# A helical minibinder against a 2TM domain protein

The target is a 2TM domain-containing protein from Actinomycetes, and the chain shown may be one domain of it. Its binding site is a largely hydrophobic surface formed by helices and a short connecting loop, with charged residues toward one end.

Target sequence: MSDIGSHPYPDPLGDEAELRRLALKRLKAKRDLKAHVLAYVAVNAFLVVLWYMTSGGFFWPIFPILGWGIGLAFHVMDVVSPEPGPAEVAAEMERLRRPSGV

The binder is an 81-residue miniprotein that lays two helices across this site.

Starting sequence: PPPRRLRKLIRILFIVEVQALSAELALPAMAENIERKAREAGGGGAEAARRLYEIIYEIIYLLMKYETLYEIYIQLRDLDD

Folding the sequences together gives this model.
């Protein structure tokens, strides 16, 4: 009792709520990425078909493919290698507030 | 070293500029293709090509506008979270 009972305990309800919030954020980010990829493919495929059916000359769909593709590339990078979330930042700040020598 | 929010805002601005440039390049190129095809067809083909161009122009303009807004929405959501 005396060996471990004097430490302040973290708030388990606060920790659980933060973990749930982070998990929901990550699941939402993955769903948003899937929607972005589907929209990208669908719209650009439509533009290519439109190019083929209307004129067939210079391949003008290359411009929206590249322009929107750059935005998609950044979105993929954000999902695959995300910057630390608020929960991760809060955990790191909590670690920094506690002296390691204590 | 720029803060995370500033890096995100610079990236969003870059994406918006690239997508605007893409529209500025794609739409005239499409118009040139249609006009060339109309010259090859001659006569009534030119009028039909112009009507088709106006419809396609509006569709592409709206699609690129929504693509840009969708991209901004995604990037801003990550910034606010």
């Amino acid at each position: 009792m005396s060996d471990i009972g004097s430490h302040p305990y973290p708030d388990p309800l606060g920790d659980e709520a933060e973990l749930r919030r982070l998990a929901l954020k990550r699941l939402k980010a993955k769903r948003d990425l899937k929607a972005h990829v589907l929209a990208y493919v669908a719209v650009n495929a439509f533009l290519v078909v439109l190019w083929y059916m209307t004129s067939g000359g210079f391949f003008w769909p290359i411009f929206p493919i590249l322009g929107w593709g750059i935005g998609l590339a950044f979105h993929v990078m954000d999902v695959v290698s995300p910057e630390p979330g608020p929960a991760e930042v809060a955990a790191e700040m909590e670690r920094l507030r506690r002296p390691s020598g204590v | 070293p720029p803060p995370r929010r500033l890096r995100k805002l610079i990236r969003i601005l870059f994406i918006v500029e690239v997508q605007a440039l893409s529209a500025e390049l794609a739409l005239p190129a499409m118009a040139e293709n249609i006009e060339r095809k109309a010259r090859e067809a001659g006569g009534g083909g030119a009028e039909a090509a112009r009507r088709l161009y106006e419809i396609i122009y509006e569709i592409i303009y709206l699609l690129m506008k929504y693509e840009t807004l969708y991209e901004i929405y995604i990037q801003l959501r990550d910034l606010d979270d």

All structures and binding effects here are model predictions, and experiments might show something different. Each candidate carries one or more swaps in the binder and is compared with the baseline, the best design up to that point.

## The charged end of the site

R11A+Y70D is likely a setback for predicted binding. In the starting design, R11 on the binder's first helix lies against target F74 and forms a salt bridge with target D78, while Y70 on the second helix rests on target H36. With both replaced, the model cannot place the binder with confidence, so there are no new contacts to read. Either the lost bridge or the exchange of a ring for a small acid could be responsible.

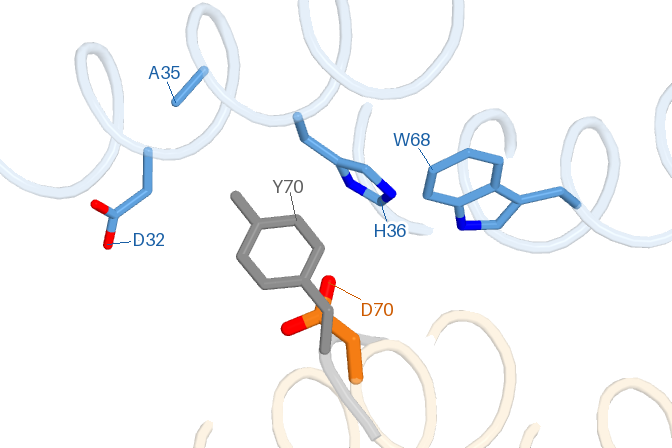
Binder swap Y70D near target D32, A35, H36 and W68, with the old side chain in gray, the new one in orange and target residues in blue. The close-ups each come from a single predicted structure, whose polar contacts are dashed; some don't hold up in repeat predictions, and the text doesn't count them.

Following Q19I+R77W, the target is predicted to be bound about as well as by the baseline. On the first helix, Q19 only grazes target G67 and W68, whereas isoleucine settles against W68. On the second, R77 gives up its salt bridge with target D32, and the tryptophan hardly reaches K28 or D32. A gain may offset a loss, or neither may matter much. The starting design remains the baseline.

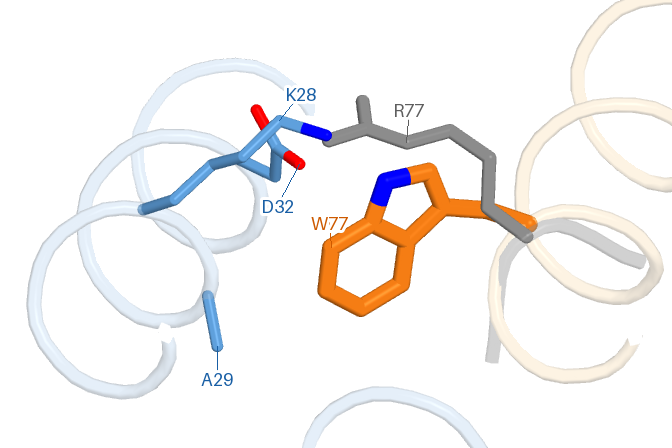
Binder swap R77W, shown with target K28, A29 and D32.

With R77L alone, predicted affinity is essentially maintained. Leucine cannot pair with target D32 and merely brushes it, so this bridge appears to be worth little, as is common for ion pairs exposed to water. The swap is not kept.

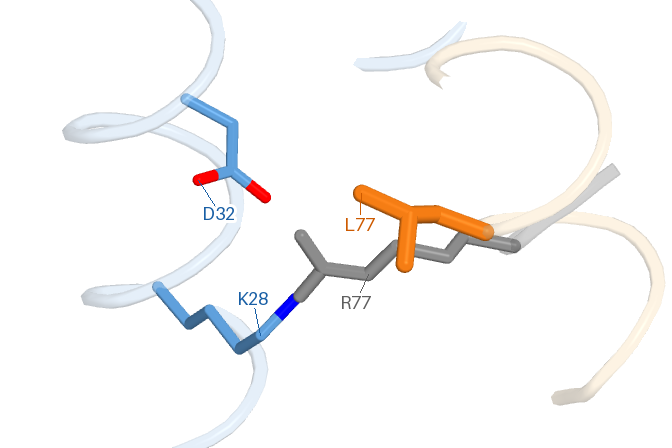
Binder swap R77L, shown with target K28 and D32.

## Along the second helix

The short version for E67Q: better binding is predicted. Binder E67 sits against target V43 and W68, and glutamine keeps those contacts. Nearby, binder M64 picks up W68 and binder Q19 closes on target G67. Glutamine has nearly the shape of glutamate without its charge, so the probable benefit is that a carboxylate no longer has to shed water in nonpolar surroundings. E67Q enters the baseline.

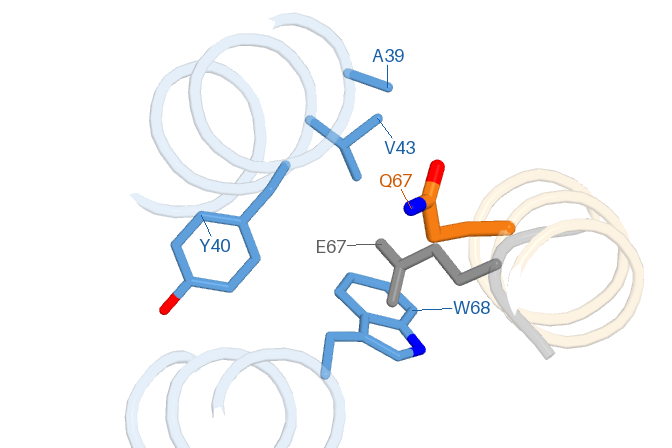
Binder swap E67Q, shown with target A39, Y40, V43 and W68.

Introduced into the binder, I74V gives a computed affinity that is roughly conserved. Isoleucine touches target H36 and H75, while the shorter valine reaches only H75. The salt bridge from binder K8 to target D78 also lapses. Neither contact seems decisive, and the baseline keeps I74.

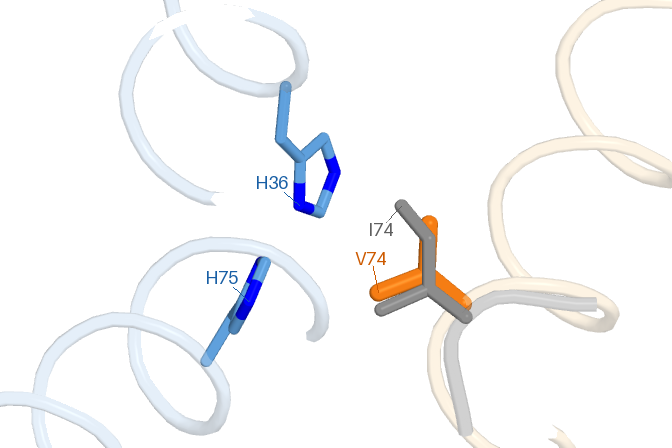
Binder swap I74V, shown with target H36 and H75.

In silico, K37A+R77Y should lower affinity for the target. Position 37, on the first helix, makes only glancing contact with target T54 and S55 as either residue. Tyrosine at 77 trades the D32 bridge, and an awkward closeness to the positive target K28, for packing and a hydrogen bond with K28. Elsewhere, binder Q19 and S22 lose hydrogen bonds to the target backbone at G67 and F63. Since R77L drops the bridge harmlessly, these losses may matter more, though they cannot be assigned to either swap.

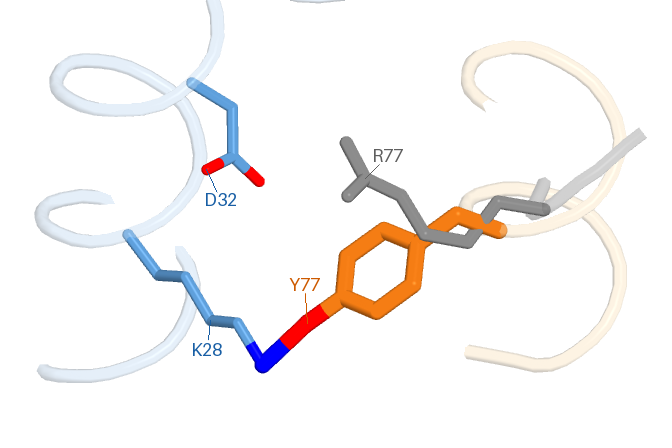
Binder swap R77Y, shown with target K28 and D32.

Y53I+L63I is likely an improvement in modelled binding. Both positions lie on the second helix. Y53 touches target T54 and hydrogen-bonds to its backbone, while isoleucine there has no lasting contact. At 63, leucine lies against target V43 and F46, and isoleucine against F46 and W68. Binder I56 also gains target L50, although I60 lets go of L47. A better fit among these nonpolar side chains is plausible, but neither swap is tested alone. Both are carried forward.

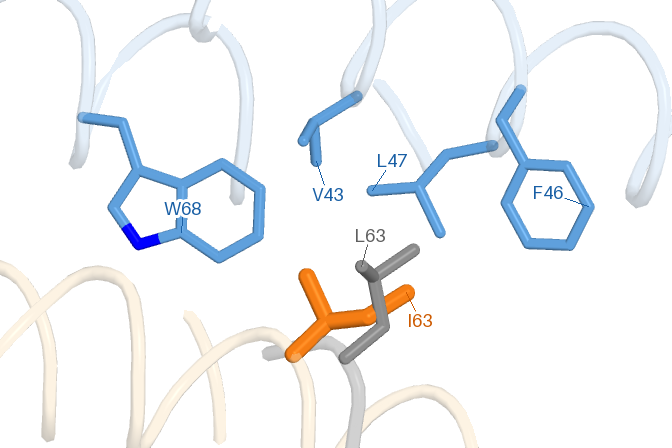
Binder swap L63I, shown with target V43, F46, L47 and W68.

Following E71D+R77K, the target is expected to be bound better than by the baseline. Binder E71 hydrogen-bonds to target H36 and lies over G71. The shorter aspartate does the same and adds a hydrogen bond to target W68, whose ring NH is a natural partner for a carboxylate. Lysine at 77 preserves the D32 bridge, and binder I63 and Y70 gain contacts with target L47 and W68, respectively. The new hydrogen bond is an attractive explanation, but the credit belongs to the pair, which joins the baseline.

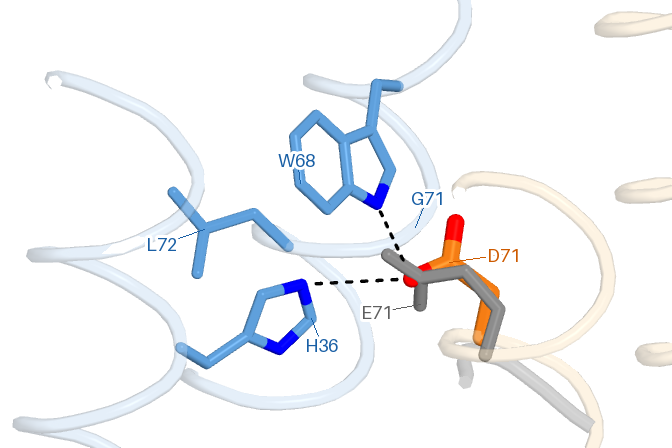
Binder swap E71D, shown with target H36, W68, G71 and L72.

## The middle of the site

Predicted affinity following A26M+Q67H decreases sharply relative to the baseline. A26, on the first helix, touches target F63, and methionine extends to W60 and P64 as well. Histidine at 67 keeps target W68 and adds Y40. Meanwhile, binder I63 loses target L47, M64 loses P64 and V18 shifts from I70 to G67. The larger side chains touch more of the target, but they may disturb an already close fit.

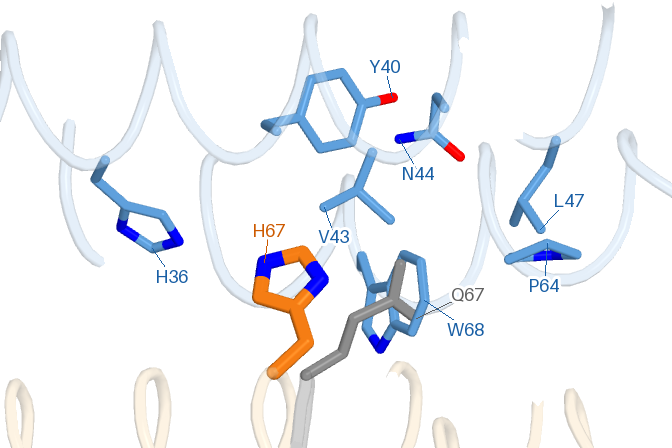
Binder swap Q67H, shown with target H36, Y40, V43, N44, L47, P64 and W68.

For A26M+D71W, the short version is that much worse binding is expected. M26 again spreads over target W60, F63 and P64. Tryptophan at 71 lies against target G71 and F74 and bonds to the G71 backbone, but it forfeits aspartate's hydrogen bonds to H36 and W68. Binder Y70 also leaves W68. A26M is common to this candidate and the previous one, which makes it suspect, although its partner could account for the loss each time. Neither pair is kept.

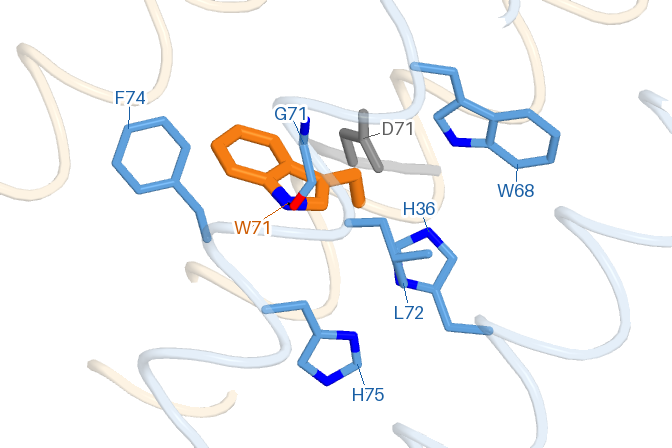
Binder swap D71W, shown with target H36, W68, G71, L72, F74 and H75.

## Along the first helix

Placed in the binder, R11Q gives a predicted affinity that is severely compromised. Glutamine still lies against target F74, but it cannot replace arginine's salt bridge with target D78, and no other contact changes. This points to the charge pair as a major contributor. Compare R77L: salt bridges in the same interface can differ greatly in value.

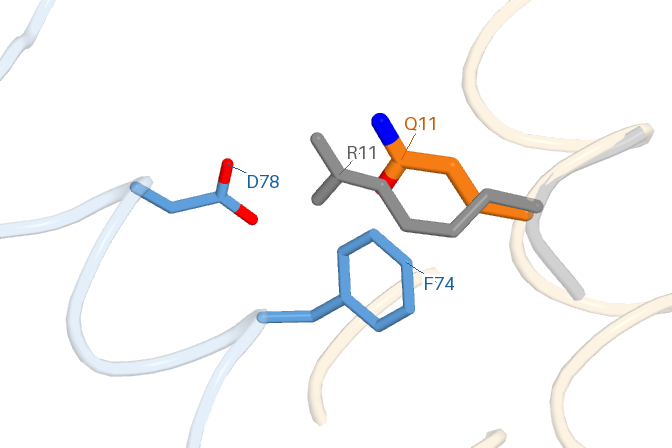
Binder swap R11Q, shown with target F74 and D78.

In silico, K8P+L25I should lower affinity substantially. Binder K8 forms a salt bridge with target D78, whereas proline makes no stable contact. Position 25 touches target F63 as either leucine or isoleucine. The bridge also lapses with I74V at no evident cost, so distortion of the helix by proline, which lacks a backbone NH, may be the better explanation. A contribution from L25I cannot be excluded.

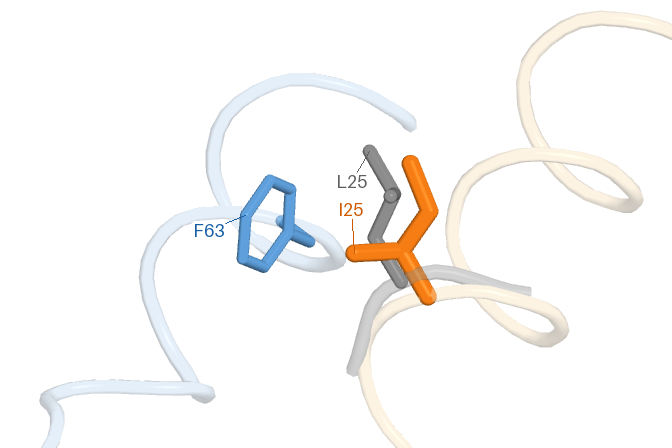
Binder swap L25I, shown with target F63.

Q19H is likely an improvement in computed affinity. Glutamine lies against target G67, while histidine meets W68 and leaves binder V18 to cover G67. The predicted gain comes even though binder D71 loses its hydrogen bond to target H36. Isoleucine at 19 also reached W68, without net benefit when paired with R77W, so the advantage may lie in how histidine's flat, polar ring suits the tryptophan. Q19H becomes part of the baseline.

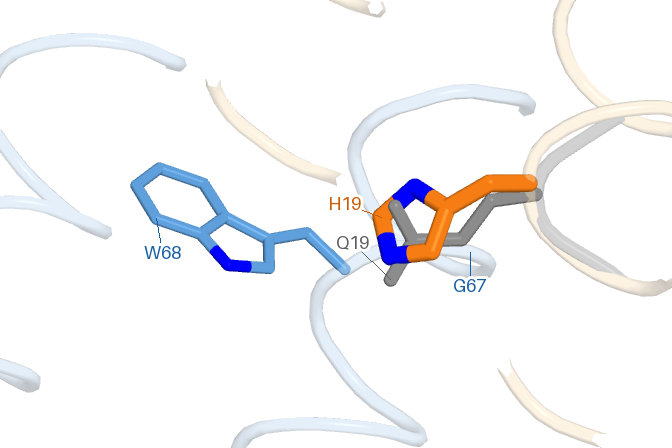
Binder swap Q19H, shown with target G67 and W68.

Following R11L, the target is predicted to be bound far worse than by the baseline. Leucine keeps the contact with target F74 but loses the bridge to target D78, and binder I15 slips off F74. Recovery of the bond from binder D71 to target H36 does not compensate. Polar glutamine and nonpolar leucine fare alike here, which strengthens the inference that arginine's charge and reach are what count.

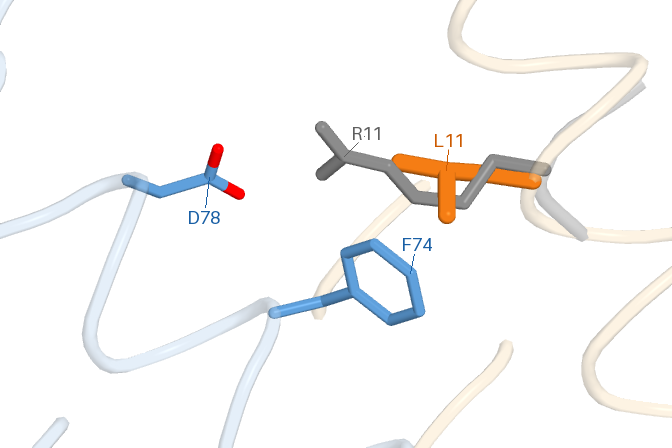
Binder swap R11L, shown with target F74 and D78.

## Around the target's W68 and F74

With the baseline as reference, modelled affinity following Q67W falls steeply. In the current baseline, binder Q67 hydrogen-bonds to target N44 and rests on W68. Tryptophan spreads across target H36, A39, Y40 and W68 but loses the N44 bond. Although some new packing appears elsewhere, binder S22, I63 and M64 lose their packing against target F63, L47 and P64, respectively. The latter two losses also accompany A26M+Q67H, suggesting that a ring at 67 unseats its neighbours.

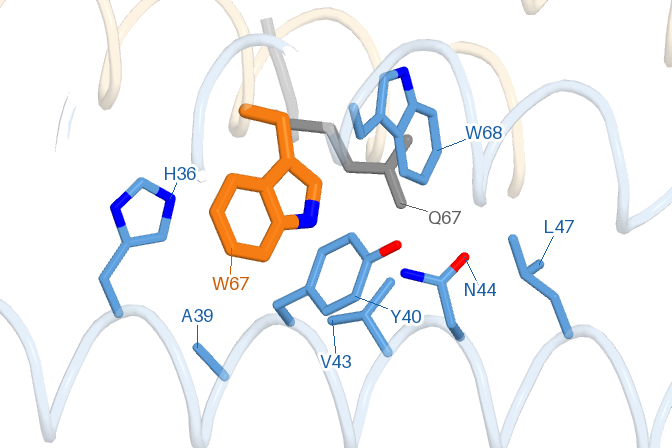
Binder swap Q67W, shown with target H36, A39, Y40, V43, N44, L47 and W68.

The short version for I15M: binding is predicted to be much weaker. Both side chains lie against target F74 from the first helix, and nothing else shifts, so the contacts do not explain the drop. Compact, branched isoleucine may simply fit better than flexible methionine. The baseline keeps I15.

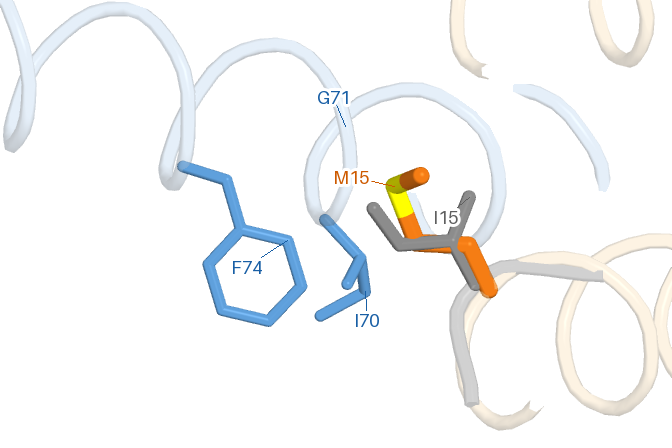
Binder swap I15M, shown with target I70, G71 and F74.

## The interface as a whole

The best design carries Q19H+Y53I+L63I+E67Q+E71D+R77K. It is predicted to bind far better than the starting design, and its interface is modelled with confidence.

Final sequence: PPPRRLRKLIRILFIVEVHALSAELALPAMAENIERKAREAGGGGAEAARRLIEIIYEIIYLIMKYQTLYDIYIQLKDLDD

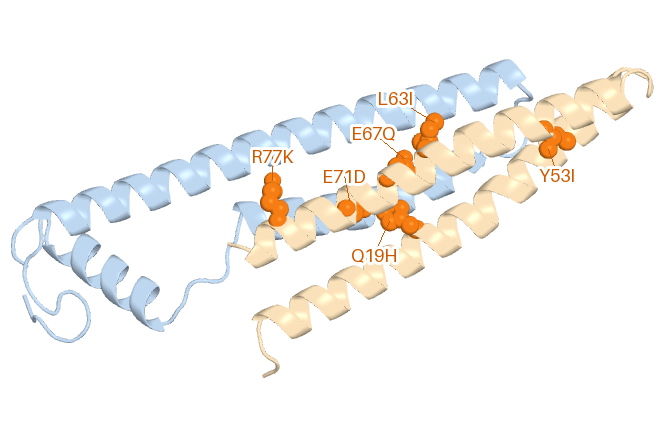
The whole final complex, with the target in pale blue, the binder in pale orange and side chains that differ from the start as orange spheres.

On the binder's first helix, the predictions favor arginine at 11, spanning target F74 and D78, and isoleucine at 15 against F74. They favor histidine at 19 beside target W68. Small A26 is retained against target W60 and F63, while S22 and N33, neither of them varied, hydrogen-bond to the target backbone.

On the second helix, binder I56, I60, I63 and M64 cover the nonpolar surface formed by target F46, L47, L50, W60 and P64. The predictions favor a neutral amide at 67, able to bond to target N44, and a short acid at 71, bonded to target W68, although D71 was tested only together with K77. Position 74 tolerates valine, and position 77 can do without its charge.

The changes the predictions disfavor are removing the charge at binder position 11, putting methionine at 15, and placing an acid or a bulky ring at 67. Methionine at 26, tryptophan at 71 and proline at 8 also call for caution, though each appears only in combination. In these models the target rewards close fit and well-placed polar groups more than added bulk.